We begin with a 124-residue nanobody, modelled against the ribosomal silencing factor RsfS from Bacteroidota.

Here is the target: MEKTEKLVDTIIKGVQEKKGEEIVVINLTEIEGAIAKYFVICQGNSPTQVEAIASSIGDIVRESLHEKPIHVAGLGNNQWVAIDFSDVLVHVFLPETRTYYNLEMLWEDAKLTKIPNLD

And here is the starting design: DVQLVESGGGLVQPGGSLRLSCAASGFTISDADMSWFRQAPGKEREFIGAITARIDFTYYAVSEKGRFTISRDNSKNTLYLQMNSLRPEDTAVYYCAANRRPSVTTRAELFDYWGQGTLVTVSS

Backbone model:
């Protein structure tokens, strides 16, 4: 398993640990001019859950892979938290904010993988 | 009436630095994705980087990571591009652009508003 794909898998576990939902992985590795290799997009149902999901992602990646994000944006308001792991950009949204930005449509030329919600 | 006005361009020696400004009027720049593009003679307009509405998430073309920094000053309604370690191939007209329907994009056709451009020439 490639290092970046292991990072994506670890991020997904972090999302699921705090019951993040509607996980979409966008594979940008064959897109010219892409700003990363992958996007991971998910949502929480409240600002508190969004922050918990973001914190969980940071914790599990640090513990499992000994990696830190380069930058985290959007903490506090927790409408949209972006976590920059260089090769992977993570977006944790509230549902209304996710619909507004619609990142999946923007990158529809890329391969999208939907991760089923845990019941 | 929406306007974007770039300034700060000029002649600079290789290895030098330059800071470009983009003054916005007619809208609040923190409500829009703001971006810098450039266009060298005979080339297509090229994405440099952007800063997103609201949360100040910055992203860049892979080729420009590390040399250029985008920022904005909401109190002055002004976008900046700090360019370091300039090379002759950085010679281009630099454009400020705004997308008032926020999205994380690199595609020029999705930006609603454009400035007139400011010329940067890197030459010994």
């Amino acid at each position: 398993m490639e290092k970046t794909e292991k990072l994506v898998d670890t991020i997904i576990k972090g999302v699921q640990e705090k019951k993040g939902e509607e996980i979409v992985v966008i594979n940008l590795t064959e897109i010219e001019g892409a700003i990363a290799k992958y996007f991971v997009i998910c949502q929480g149902n409240s600002p508190t859950q969004v922050e918990a999901i973001a914190s969980s992602i940071g914790d599990i990646v640090r513990e499992s892979l000994h990696e830190k994000p380069i930058h985290v944006a959007g903490l506090g308001n927790n409408q949209w938290v972006a976590i920059d792991f260089s090769d992977v950009l993570v977006h944790v949204f509230l549902p209304e904010t996710r619909t507004y930005y619609n990142l999946e449509m923007l990158w529809e030329d890329a391969k999208l993988t939907k991760i089923p919600n845990l019941d | 009436d929406v306007q974007l006005v770039e300034s700060g361009g000029g002649l600079v020696q290789p290895g030098g630095s330059l800071r470009l400004s983009c003054a916005a009027s007619g809208f609040t720049i923190s409500d829009a994705d703001m971006s810098w593009f450039r266009q060298a003679p005979g080339k297509e307009r090229e994405f440099i980087g952007a800063i997103t509405a609201r949360i100040d998430f910055t992203y860049y073309a892979v080729s420009e990571k590390g040399r250029f920094t985008i920022s904005r000053d909401n109190s002055k309604n002004t976008l900046y591009l700090q360019m370091n370690s300039l090379r002759p191939e950085d010679t281009a007209v630099y454009y400020c652009a705004a997308n008032r329907r926020p999205s994380v994009t690199t595609r020029a056709e999705l930006f609603d508003y454009w400035g007139q451009g400011t010329l940067v020439t890197v030459s010994s």

Numbering runs sequentially along each chain, without an antibody scheme. Every structure we discuss is predicted, and every binding outcome is computed from those models rather than measured.

The binder's CDR2 lies across the target's strands, with Thr52, Ile55 and Phe57 covering a patch around target Ala73, Trp80, Ala82 and Leu89. Binder Tyr59 and Lys65 meet a target loop at Ile35. CDR3 reaches the target's helical residues Tyr101, Leu103 and Leu106, and nearby Asp109.

## Mutant 1

Arg107→Pro, in CDR3, is predicted to diminish binding. The arginine forms a salt bridge with target Asp109 and a hydrogen bond to the backbone of target Leu106. Proline can do neither and may also constrain the loop, though the mutant cannot be placed reliably. The starting design remains the running best.

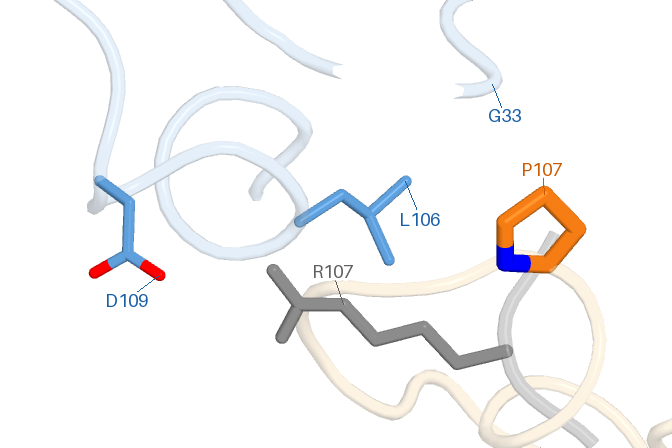
Arg107→Pro is shown with the old side chain in gray, the new one in orange, and target Gly33, Leu106 and Asp109 in blue. Here and below, any dashes link polar atoms that lie close in one sampled model; the text follows the consensus of the predictions, so the two can differ.

## Mutant 2

Phe57→Trp leaves predicted binding about the same. The larger CDR2 ring still rests on target Ala82 and Leu89, exchanging Ala73 for His91. Either aromatic seems to suit these strands, and we keep phenylalanine.

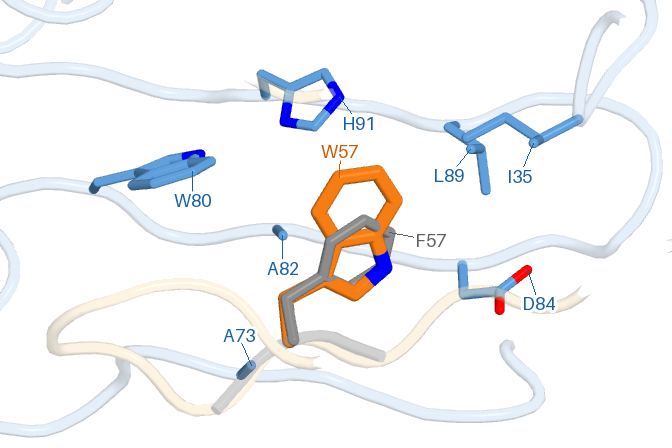
Phe57→Trp appears with target Ala73, Ala82, Leu89 and His91.

## Mutant 3

Arg54→Met, also in CDR2, is predicted to boost binding. Arginine only grazes target Tyr101, whereas methionine settles against both that ring and target Thr97. The backbone of binder Ala53 also gains a hydrogen bond to the tyrosine. A flexible, uncharged chain probably fits this helical surface better, and this becomes the running best.

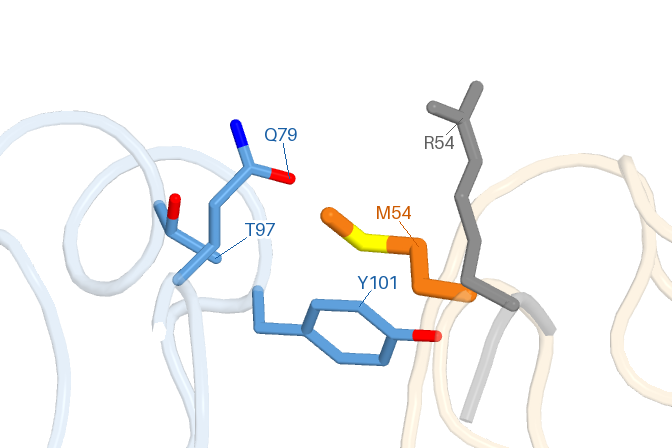
Arg54→Met is drawn beside target Gln79, Thr97 and Tyr101.

## Mutant 4

Ile55→Trp is predicted to diminish binding sharply. This CDR2 isoleucine nestles against target Ala73, Gly74 and Trp80. Tryptophan may be too bulky there, but we have no trustworthy pose to check. Isoleucine stays.

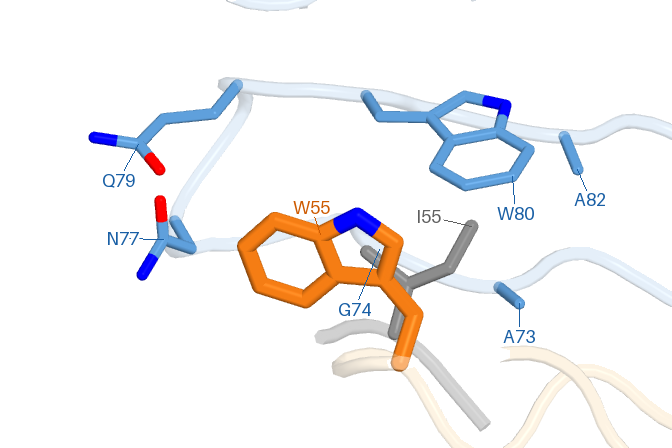
Here is Ile55→Trp with target Ala73, Gly74 and Trp80.

## Mutant 5

With Tyr59→Lys + Pro102→Tyr + Leu110→Tyr, predicted binding diminishes greatly. In the running best, Tyr59 covers target Ile35, Pro102 lies against target Tyr100 and Tyr101, and Leu110 brushes target Leu106. The mutant's placement is uncertain, so contacts cannot tell us which substitution is responsible. We keep none.

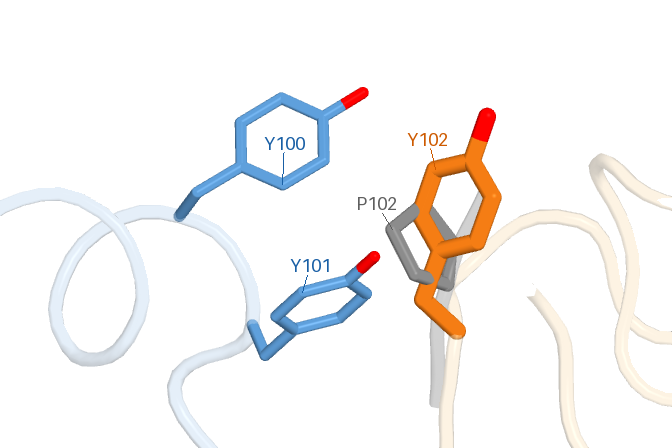
Pro102→Tyr is shown beside target Tyr100 and Tyr101.

## Mutant 6

Thr52→Lys + Phe57→Ser + Thr58→Leu, all in CDR2, is predicted to diminish binding severely. Beforehand, Thr52 touches target Trp80, Phe57 covers the strands, and Thr58 skims target His71. Removing a ring and adding charge plausibly spoils this largely nonpolar contact, although no dependable pose emerges. The running best stands.

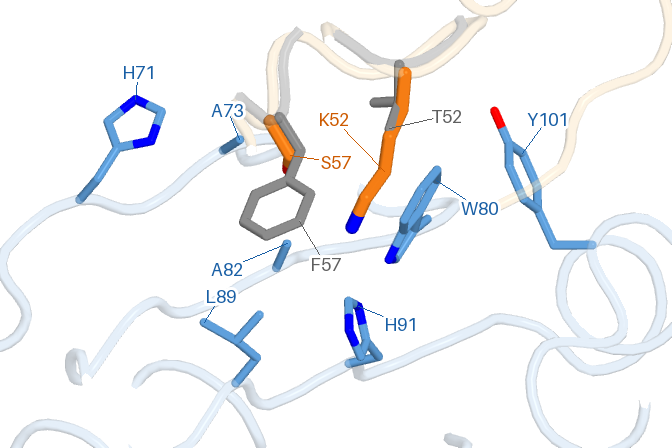
Phe57→Ser and Thr52→Lys are laid onto the earlier pose, with target Ala73, Trp80, Ala82 and Leu89.

## Mutant 7

Thr52→Val + Ser103→Ala + Val104→Phe is predicted to boost binding. Val52 keeps the contact with target Trp80, while binder position 103 moves from target Leu106 to Trp80 and Tyr101. At CDR3 position 104, valine reaches only target Trp80 and Leu103; phenylalanine adds Ile35, Phe39, Leu89 and His91.

Filling that hydrophobic hollow is an attractive explanation, but the substitutions arrive together. All three go forward, despite the loss of binder Ala53's hydrogen bond.

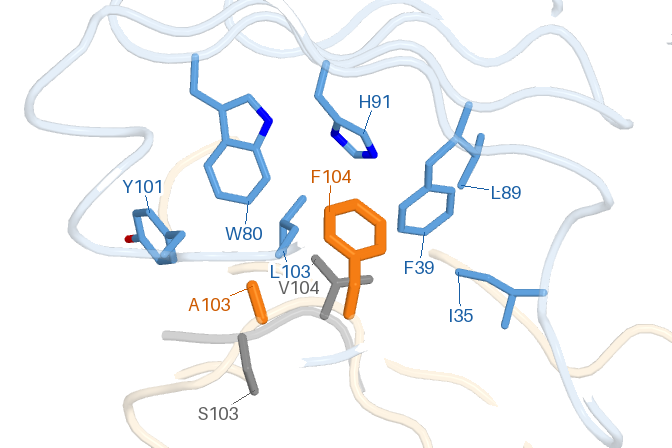
Val104→Phe and Ser103→Ala appear among target Ile35, Phe39, Trp80, His91 and Tyr101.

## Mutant 8

Predicted binding diminishes with Met54→Lys + Phe104→Thr + Thr105→Gly. Lys54 retains target Tyr101 and hydrogen-bonds to target Gln79, but Thr104 makes only glancing contacts, and Gly105 gives up target Leu106. New hydrogen bonds, including those from binder Lys65, apparently cannot replace the lost packing. We set this mutant aside.

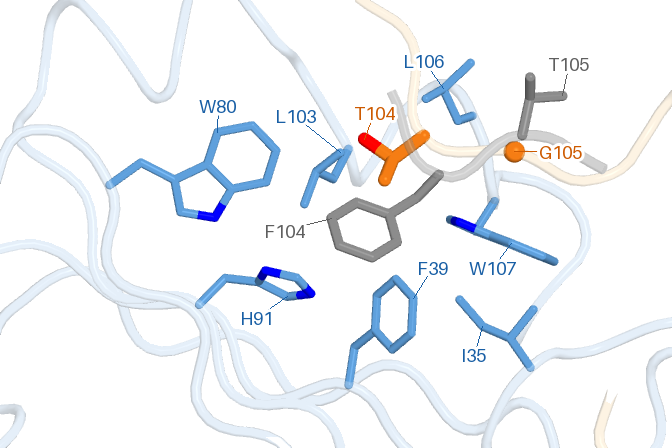
Phe104→Thr and Thr105→Gly are drawn with target Phe39, Trp80, Leu106 and Trp107.

## Mutant 9

Ile55→Tyr + Asp56→Ala + Phe57→Arg is predicted to diminish binding greatly. The binder shifts: Tyr55 takes over target Ala82, Asp84 and Leu89, Arg57 pairs with that aspartate, and Ala56 loses a faint contact with target His71. Binder Val52 and Met54 leave target Trp80 and Tyr101, respectively. The salt bridge seems poor compensation, and nothing is carried forward.

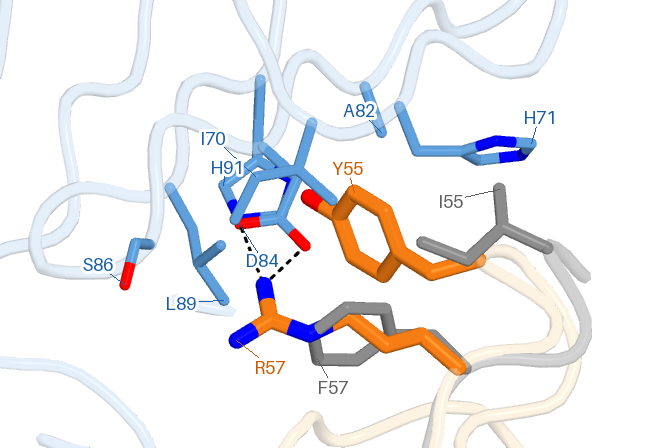
Ile55→Tyr and Phe57→Arg appear with target Ala82, Asp84 and Leu89, the old binder laid onto the new pose.

## Mutant 10

For Phe57→Ile + Tyr59→Arg + Phe104→Gly, the prediction is greatly diminished binding. Arg59 keeps target Ile35 and adds a salt bridge to target Asp84, but the pose moves, and Ile57 and Gly104 scarcely reach the surface. Losing both broadly packed rings is the likely cost. We keep the running best.

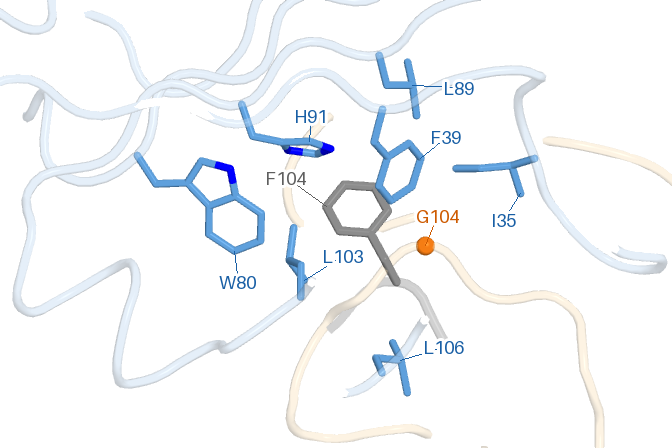
Phe104→Gly is shown among target Ile35, Phe39, Trp80 and Leu103.

## Mutant 11

Arg107→Lys + Leu110→Tyr + Phe111→Trp, all in CDR3, is predicted to boost binding. By now Arg107 and Leu110 only brush target Leu106. Lysine restores the salt bridge to target Asp109, and tyrosine lays its broader face on that leucine. Binder position 111 has no consistent contact before or after.

Elsewhere, binder Asp33 hydrogen-bonds to target Tyr101, and framework Val62 makes a backbone hydrogen bond with target Ala34. The benefit may be spread across these contacts, and all three substitutions join the running best.

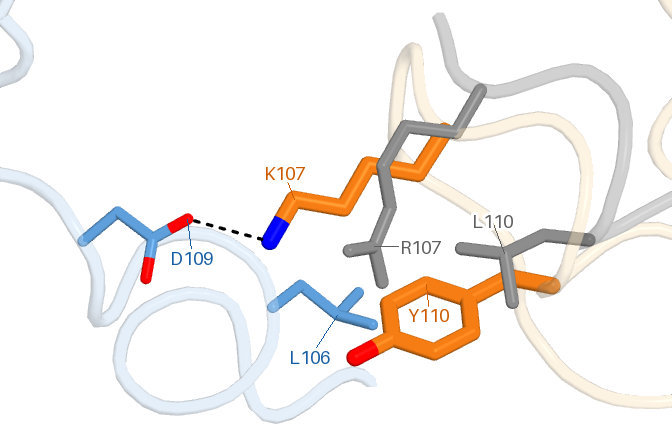
Arg107→Lys and Leu110→Tyr are drawn beside target Leu106 and Asp109.

## Mutant 12

Val52→Thr + Met54→Leu + Phe104→Val is predicted to diminish binding sharply. Thr52 loses target Tyr101, and Leu54 trades target Thr97 for Trp80. Val104 preserves a backbone hydrogen bond to target Trp107 but no longer reaches target Ile35, Phe39 or His91, again suggesting that the hollow needs a large side chain. We keep none of these.

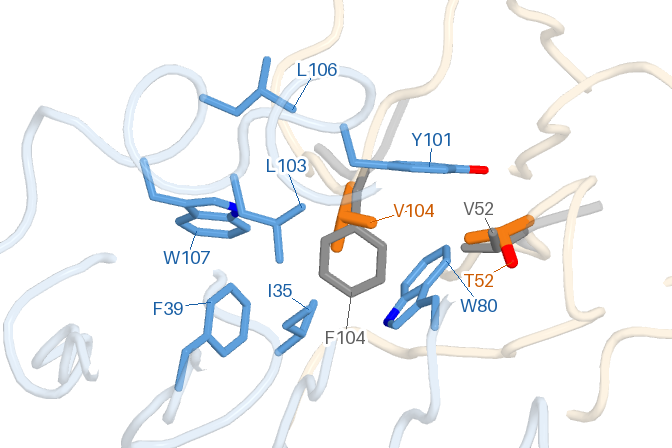
Phe104→Val and Val52→Thr appear with target Ile35, Phe39, Trp80 and Tyr101.

## Mutant 13

With Asp33→Phe + Lys107→Asn + Tyr110→Ile, predicted binding is essentially unchanged. In a shifted pose, CDR1's Phe33 replaces a hydrogen bond with packing against target Trp80 and Tyr101, while binder positions 107 and 110 disengage. New packing may offset those losses, so the salt bridge looks dispensable in this setting. The running best stays.

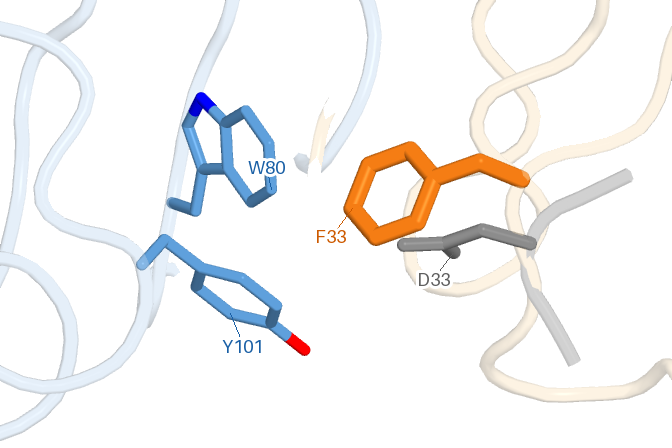
Here is Asp33→Phe beside target Trp80 and Tyr101.

## Mutant 14

Phe57→Val is predicted to diminish binding severely. Phenylalanine spans target His71, Ala73, Ala82, Asp84 and Leu89; valine retains only Ala73. Because this substitution comes alone, and tryptophan was tolerated earlier, we can infer that the position needs breadth as well as hydrophobicity. We keep the ring.

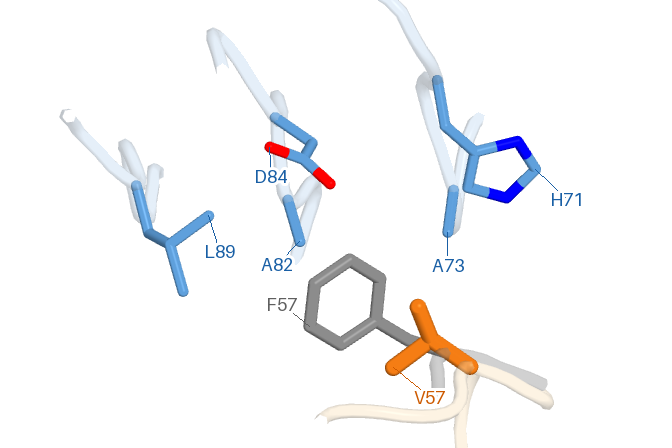
Phe57→Val is shown with target His71, Ala73, Ala82, Asp84 and Leu89.

## Mutant 15

Met54→His + Ile55→Leu + Pro102→Gly greatly diminishes predicted binding. His54 hydrogen-bonds to target Tyr101 but leaves Thr97, Leu55 loses target Gly74, and Gly102 abandons target Tyr100 and Tyr101. Glycine may also loosen CDR3, though we cannot separate these effects. The running best is retained.

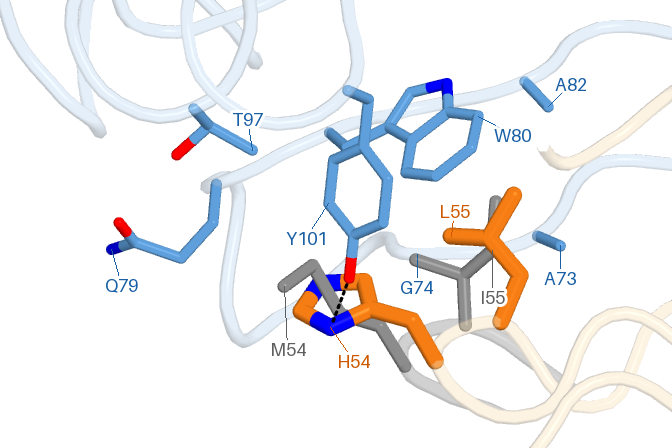
Ile55→Leu and Met54→His appear with target Gly74, Trp80, Thr97 and Tyr101.

## Mutant 16

Val52→Ala + Tyr59→Arg + Tyr110→Asp is predicted to diminish binding steeply. As the pose shifts, Arg59 gains a salt bridge to target Asp84 and hydrogen bonds to the target backbone. Ala52, however, releases target Trp80 and Tyr101, and Asp110 releases target Leu106. Polar gains again seem unable to repay lost packing, so we discard this mutant.

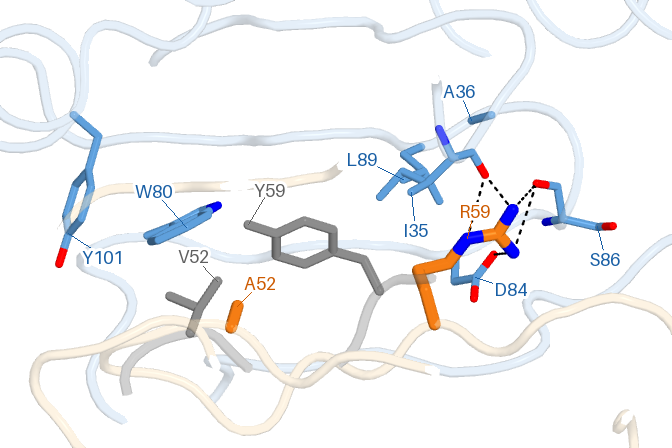
Tyr59→Arg and Val52→Ala are drawn with target Ile35, Trp80, Asp84 and Tyr101.

## Mutant 17

Val52→Thr + Met54→Pro + Lys107→Pro is predicted to diminish binding. Thr52 disengages, Pro54 meets target Trp80 and Tyr101, and Pro107 trades the salt bridge for contact with target Gly33. The binder moves, taking Phe57 off target Ala73 and Ala82, perhaps because the prolines reshape both loops. None goes forward.

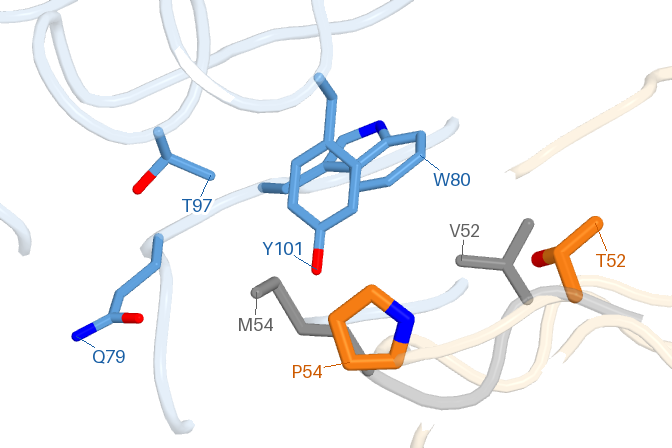
Met54→Pro and Val52→Thr are shown with target Trp80, Thr97 and Tyr101.

## What the target wants

The best design overall is mutant 11, carrying Thr52→Val + Arg54→Met + Ser103→Ala + Val104→Phe + Arg107→Lys + Leu110→Tyr + Phe111→Trp. Together these are predicted to boost binding greatly over the start.

Here is its sequence: DVQLVESGGGLVQPGGSLRLSCAASGFTISDADMSWFRQAPGKEREFIGAIVAMIDFTYYAVSEKGRFTISRDNSKNTLYLQMNSLRPEDTAVYYCAANRRPAFTTKAEYWDYWGQGTLVTVSS

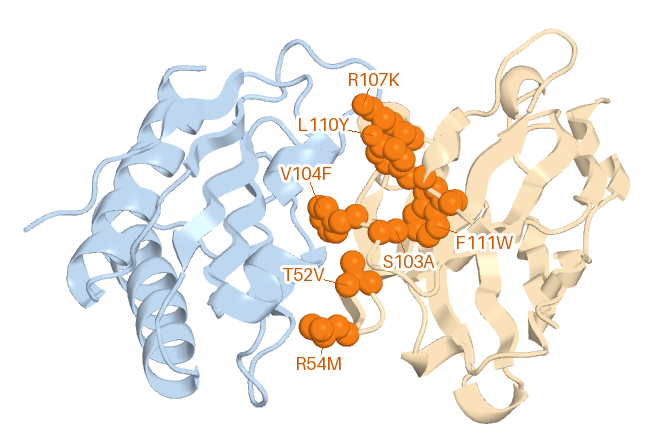
The final complex shows the target in pale blue, the binder in pale orange, and side chains that differ from the start as orange spheres.

The predictions favor a binder built around two rings: a broad aromatic at position 57 across the target's strands, and phenylalanine at 104 between target Ile35, Phe39 and Trp80. The evidence at 57 includes single substitutions, while that at 104 comes from combinations.

Around those rings, they favor nonpolar Val52, Met54, Ile55 and Pro102 covering the target's Trp80 and Tyr101 region. At the edges, they support Tyr59 on target Ile35 and, less strictly, Tyr110 on target Leu106 and Lys107 beside target Asp109.

They argue against shrinking either ring, putting tryptophan at binder position 55 or proline at 107, and giving up hydrophobic packing for a salt bridge to target Asp84.